# Side-chain changes in a minibinder against a protein adenylyltransferase

A phenylalanine projected from a helix of the target, a protein adenylyltransferase, and met an isoleucine and two arginines of the starting 77-residue minibinder. Nearby, binder and target strands paired through backbone hydrogen bonds. All structures were model-generated, and the effects on binding were predicted from them rather than measured.

Target sequence: MPTAIDLVTLLQRQIDVISREYGIRRIGLFGSVARGDDGAESDIDVLVEFADPVVTLDRYMDLKFCLEDLFGRRVGLVIRGTLKPRIRRSVEEETVYVEVPAPVL

Starting binder: SEEERKIEEFVRAVERAAKRNGLEVVEADLDEDGYLYIELYSPDRKRYIVLELDINYVRVEIDENGRLYIYFYEEEQ

Here is the predicted structure of the unmutated complex.
Amino acid sequence: MPTAIDLVTLLQRQIDVISREYGIRRIGLFGSVARGDDGAESDIDVLVEFADPVVTLDRYMDLKFCLEDLFGRRVGLVIRGTLKPRIRRSVEEETVYVEVPAPVL
Amino acid sequence: SEEERKIEEFVRAVERAAKRNGLEVVEADLDEDGYLYIELYSPDRKRYIVLELDINYVRVEIDENGRLYIYFYEEEQ
């Protein structure tokens, strides 16, 4: 089944649409999938940074479901701003980021 | 008590916001340490959403229309 590279490729293919629809500055995979030690039943951990520091529940939910539909697996969607400062660097260092296009003016 | 009333008002606001989005509230709890737990179910998607926030590190607000906002503090490097 899909590796981290396969999942990143799936997201990369759709990122132009997804990032504009949800206002995403950065997004990537972290956790066991990024380390290559996930089980078939493991959630896919996704780290997201929204362009707007204010996030509604419906935007969070819609993105989470969008990613789950894309990957065909449960997604643990984590907003970067909710990470405790102490662990933020280590999470970001293991994250495999997708290239997000620059905003269109 | 005043604290209990504020918690009840918050839970009702979460329920209102969930209904506006076609969601069911499975559990909503705010404990004395500021830990917020919200579990929702989407009948349309047949999926659960769990939101866990430490409100000491983020600000959570519910507006007059029942929409729930999560604010992130900018941190200087």
């Amino acid at each position: 089944m899909p590796t981290a590279i396969d999942l990143v490729t799936l997201l990369q293919r759709q990122i132009d649409v997804i990032s504009r629809e949800y206002g995403i500055r950065r997004i990537g995979l972290f956790g066991s999938v990024a380390r290559g030690d996930d089980g078939a039943e493991s959630d896919i951990d996704v780290l997201v940074e929204f362009a707007d520091p204010v996030v509604t529940l419906d935007r969070y939910m819609d993105l989470k479901f969008c990613l789950e539909d894309l990957f065909g697996r449960r997604v643990g969607l984590v907003i970067r701003g909710t990470l405790k400062p102490r662990i933020r660097r280590s999470v970001e260092e293991e994250t495999v980021y997708v290239e997000v296009p620059a905003p269109v003016l | 008590s005043e604290e209990e009333r504020k918690i009840e008002e918050f839970v009702r606001a979460v329920e209102r916001a969930a209904k506006r989005n076609g969601l069911e509230v499975v559990e909503a709890d705010l404990d004395e340490d500021g830990y917020l737990y919200i579990e929702l179910y989407s009948p349309d998607r047949k999926r659960y959403i769990v939101l866990e926030l430490d409100i000491n590190y983020v600000r959570v607000e519910i507006d007059e229309n029942g929409r729930l906002y999560i604010y992130f503090y900018e941190e200087e490097q």

## The helical face and its flanks

With lysine in place of binder Arg47 and proline in place of Glu74, the modelled complex seemed more loosely bound. Arg47 had rested against target Phe65 and formed salt bridges with Glu68 and Asp69, whereas Glu74 had only grazed target Pro53. The variant could not be placed reliably, and neither change was kept.

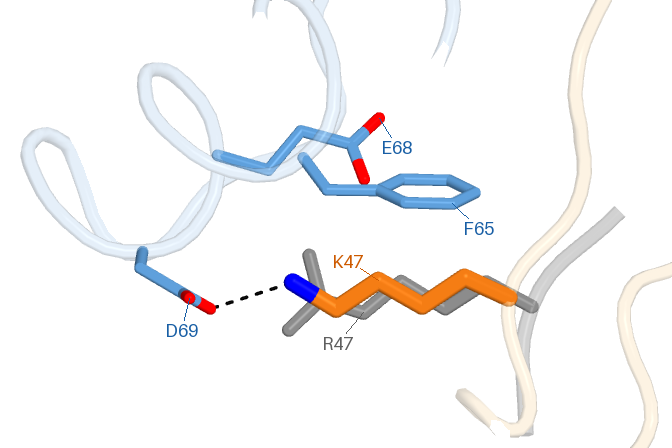
Lysine (orange) in place of binder Arg47 (gray), with target Phe65, Glu68 and Asp69 (blue). Throughout, dashed lines are the polar contacts of just the one model drawn; the discussion ignores those that don't recur across predictions.

With histidine in place of binder Ser42, predicted binding was improved. The serine had scarcely reached target Phe65, while the ring lay against both Met61 and Phe65, probably covering more of this hydrophobic patch. Binder Tyr35 also gained a hydrogen bond to target Lys84. This became the best design so far.

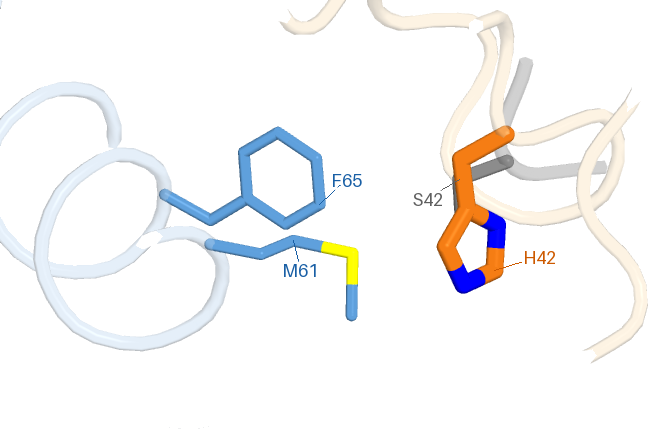
Histidine in place of binder Ser42, with target Met61 and Phe65.

For the variant with glutamine in place of binder Asn21, expected binding was on par with the best design so far. The longer amide reached from the binder's helix to hydrogen-bond with target Asp58, but the bond from binder Tyr35 was lost, perhaps offsetting it. Asparagine stayed.

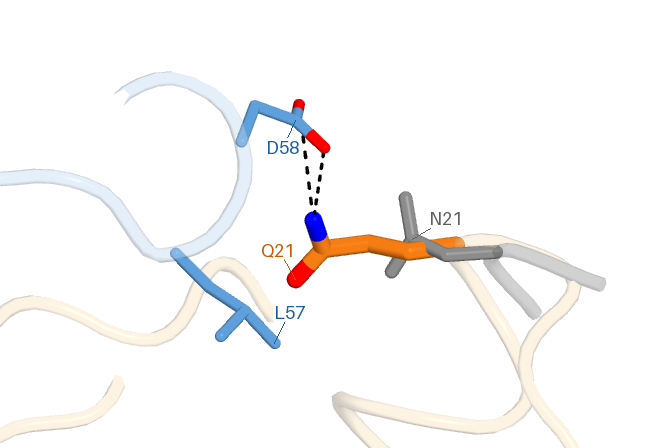
Glutamine in place of binder Asn21, with target Leu57 and Asp58.

Alanine in place of binder Leu23, together with leucine in place of Arg47, produced much weaker predicted binding. No dependable pose emerged. Alanine would offer less surface to target Met61, and leucine could not pair with the target's acidic Glu68 and Asp69, so either change may have contributed. Both were dropped.

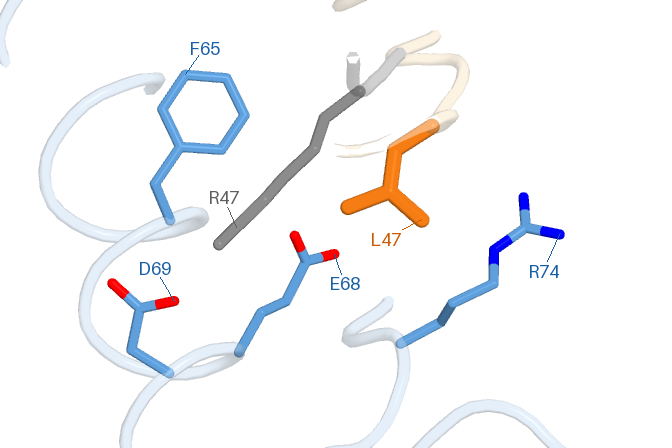
Leucine in place of binder Arg47, with target Phe65, Glu68, Asp69 and Arg74.

With glutamine in place of binder Arg47 and tyrosine in place of Phe72, the modelled complex seemed about as tightly bound. Glutamine gave up the arginine's salt bridges, while tyrosine added a hydrogen bond to the backbone of target Asp52, and binder Arg67 paired with target Asp58. Gains may have balanced losses, and neither change was carried forward.

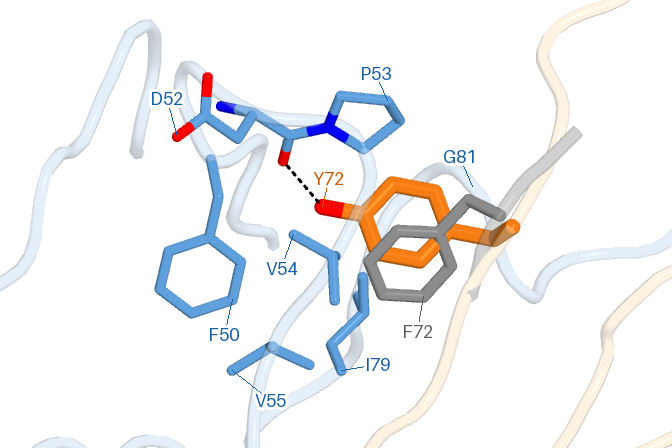
Tyrosine in place of binder Phe72, with target Asp52, Pro53, Val54, Ile79 and Gly81.

With leucine in place of binder Arg47 and lysine in place of Tyr69, computed binding was severely impaired. The step removed both the charge facing the target's acidic pair and the ring covering target Val54 and Thr56. The resulting pose was uncertain, the two effects could not be separated, and the variant was discarded.

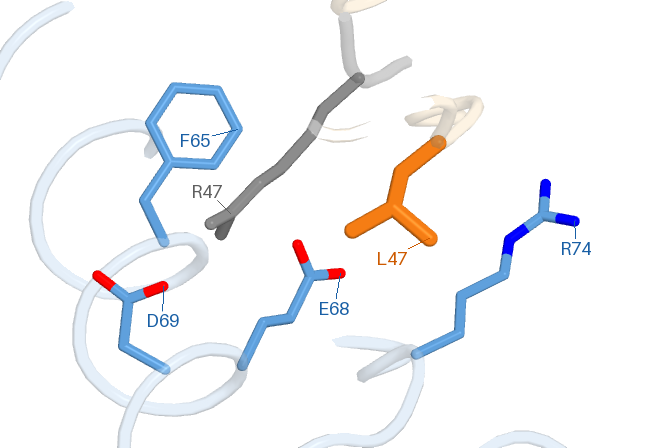
Leucine in place of binder Arg47, with target Phe65, Glu68, Asp69 and Arg74.

For aspartate in place of binder Arg67 and leucine in place of Glu75, expected binding roughly matched the best design so far. Aspartate lost the contact with target Thr56, while leucine settled against target Pro85 and Arg88, possibly an even trade. Neither was retained.

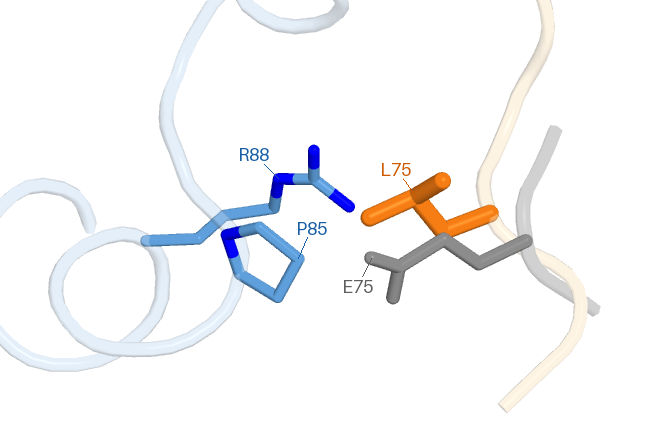
Leucine in place of binder Glu75, with target Pro85 and Arg88.

## The charged rim

Lysine in place of binder Arg47, this time alone, produced weaker predicted binding. Lysine kept the salt bridges but lost the hydrogen bond to the backbone of target Phe65, and binder Tyr48 lost its backbone bond to target Lys64. Charge alone apparently did not replace arginine's broad, hydrogen-bonding guanidinium group, and arginine stayed.

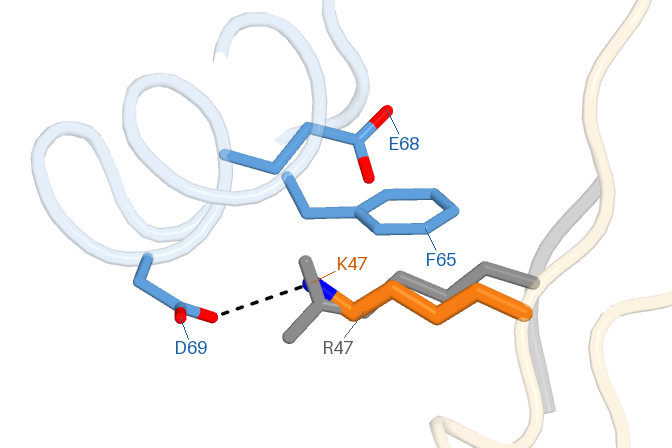
Lysine in place of binder Arg47, with target Phe65, Glu68 and Asp69.

With tyrosine in place of binder Arg47 and glutamine in place of Leu51, the modelled complex seemed far more loosely bound. Its geometry was unresolved, but losing the positive charge and setting a polar amide against target Tyr60 were both plausible costs. The pair was rejected.

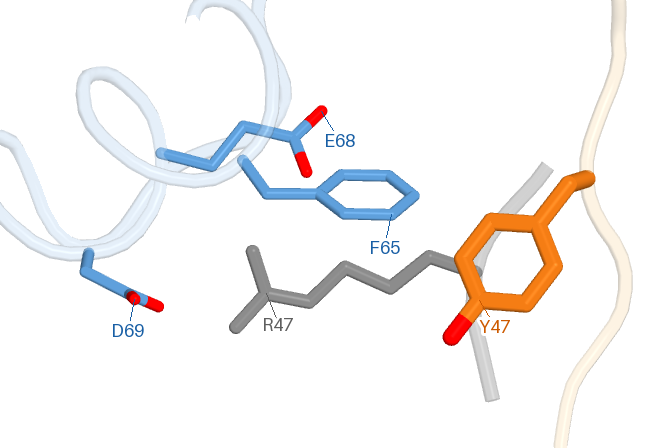
Tyrosine in place of binder Arg47, laid onto the earlier design's pose, with target Phe65, Glu68 and Asp69.

With aspartate in place of binder Tyr48, predicted binding was improved. The backbone hydrogen bond to target Lys64 persisted, and the carboxylate added salt bridges with target Lys64 and Arg74. This charge complementarity probably outweighed the loss of binder Tyr35's hydrogen bond. Asp48 joined His42 in the best design so far.

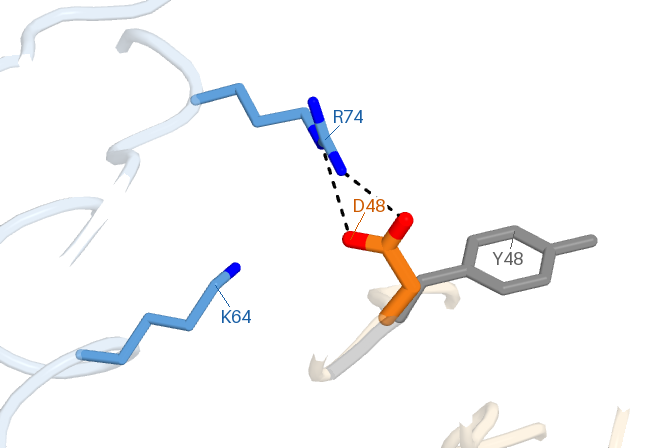
Aspartate in place of binder Tyr48, with target Lys64 and Arg74.

For lysine in place of binder Asn21 and aspartate in place of Glu75, binding was expected to be weaker than that of the best design so far. Lysine lay against target Asp58 and aspartate formed a salt bridge with target Arg88, where both predecessors had made only glancing contact. These apparent gains did not explain the result, and neither change was kept.

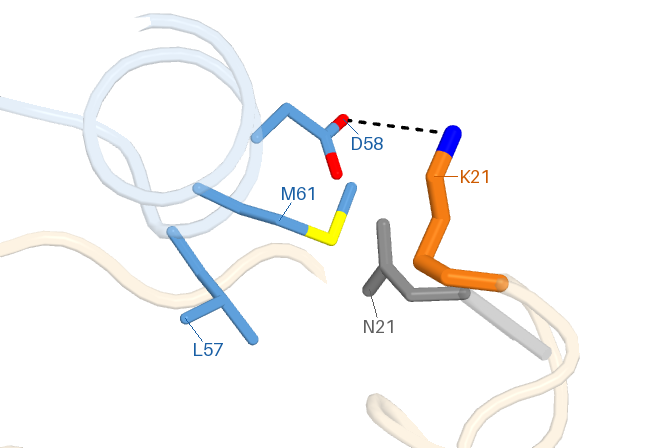
Lysine in place of binder Asn21, with target Leu57, Asp58 and Met61.

## The paired strands and adjoining loop

Isoleucine in place of binder Leu23, with threonine in place of Phe72, produced weaker computed binding. Isoleucine still met target Met61, but threonine lost the ring's packing against target Pro53, Val55 and Ile79. New bonds to target Pro53, Lys84 and Arg88 appeared, while binder Asp48 lost its salt bridge with target Lys64. Both changes were dropped.

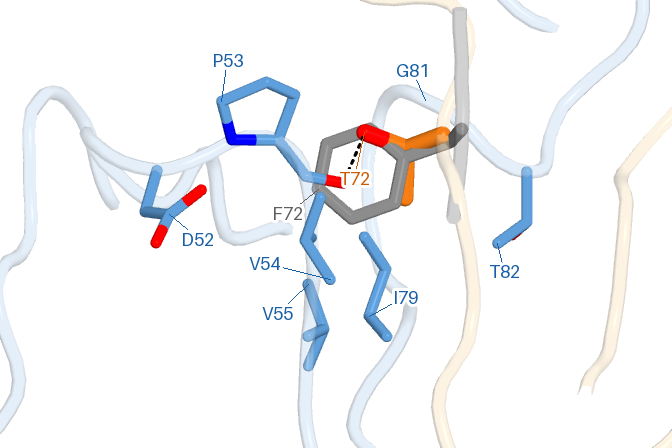
Threonine in place of binder Phe72, with target Pro53, Val55, Ile79 and Gly81.

With glutamine in place of binder Tyr69, the modelled complex seemed more loosely bound. The ring had spanned target Val54 and Thr56, whereas glutamine reached only Val54, and the salt bridge to target Lys64 was again lost. A broad side chain probably covered this strand better, and tyrosine stayed.

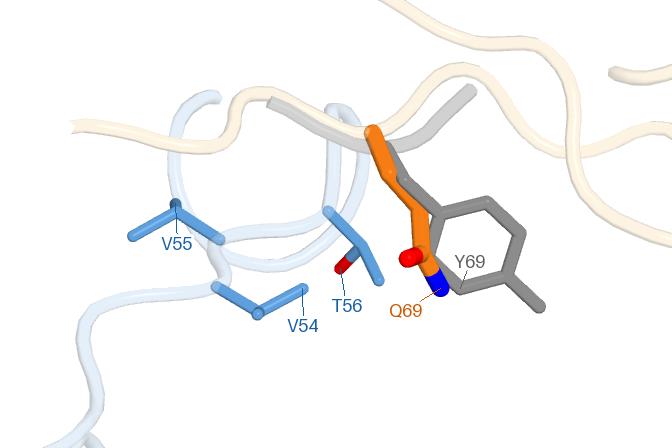
Glutamine in place of binder Tyr69, with target Val54, Val55 and Thr56.

With valine in place of binder Glu52 and alanine in place of Phe72, predicted binding was greatly improved. Position 52 made no steady target contact before or after, although valine generally suits a strand. Alanine kept the backbone bond to target Pro53 and the contact with Gly81. Binder Asp54 gained a salt bridge with target Lys84, and binder Tyr57 a hydrogen bond to target Arg88. Both had also appeared in the threonine variant, so the contacts did not fully explain the gain. Neither change could be credited alone, and both were carried forward.

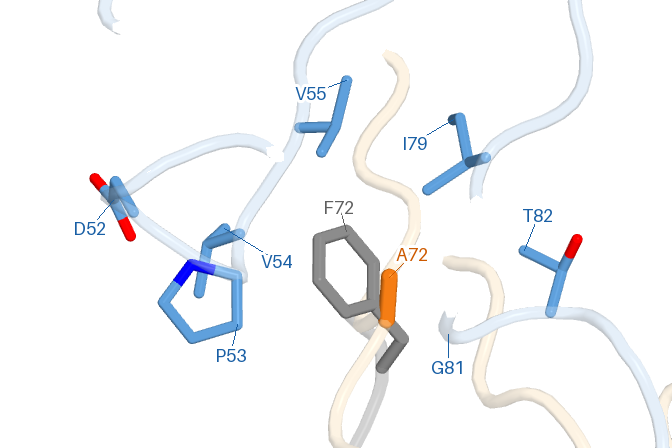
Alanine in place of binder Phe72, with target Pro53, Val55, Ile79 and Gly81.

For glutamine in place of binder Tyr71, expected binding was far weaker than that of the best design so far. Glutamine still touched target Val54, but other contacts with target Pro53, Leu57 and Lys64 were lost. The ring may have helped to seat the whole strand, and it was retained.

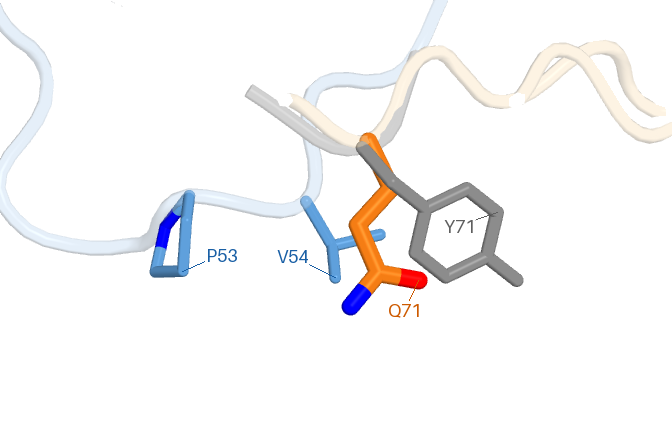
Glutamine in place of binder Tyr71, with target Pro53 and Val54.

Tryptophan in place of binder Ile70 produced much weaker predicted binding. The backbone bond to target Val55 survived, and the indole pressed against target Val55, Thr56, Leu57, Tyr60 and Ile79. However, binder Arg47 lost its packing against target Glu68, and binder Asp48 its salt bridge with target Lys64. The bulk may have shifted the interface, and isoleucine stayed.

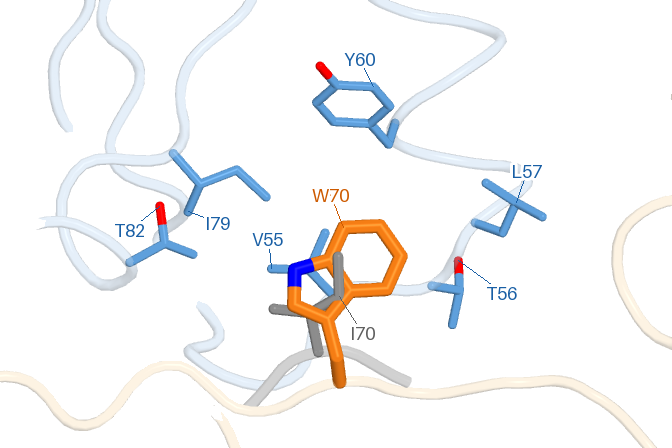
Tryptophan in place of binder Ile70, with target Val55, Thr56, Leu57, Tyr60 and Ile79.

## The whole interface

The best design overall carried His42, Asp48, Val52 and Ala72, and was predicted to bind far more tightly than the starting binder.

Final binder: SEEERKIEEFVRAVERAAKRNGLEVVEADLDEDGYLYIELYHPDRKRDIVLVLDINYVRVEIDENGRLYIYAYEEEQ

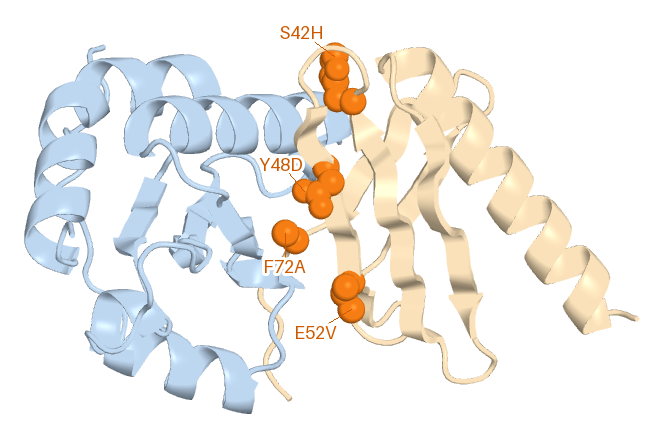
The final complex, with the target pale blue, the binder pale orange and the changed side chains as orange spheres.

Along the target's Tyr60, Met61 and Phe65, the predictions favored a binder with nonpolar Leu23, Ile49 and Leu51, joined by histidine at 42. At the rim they favored complementary charges: binder Arg47 against target Glu68 and Asp69, and binder Asp48 against target Lys64 and Arg74. Backbone bonds from binder positions 68, 70 and 72 carried the strand pairing, with tyrosines at 69 and 71 covering target Val54, while binder Asp54 and Tyr57 engaged target Lys84 and Arg88. Alanine at binder position 72 was favored in combination with valine at 52.

The predictions disfavored tryptophan at binder position 70, glutamine at 69 or 71, and lysine at 47, where replacement was tolerated only as glutamine accompanied by Tyr72. Added contacts alone did not reliably improve predicted binding.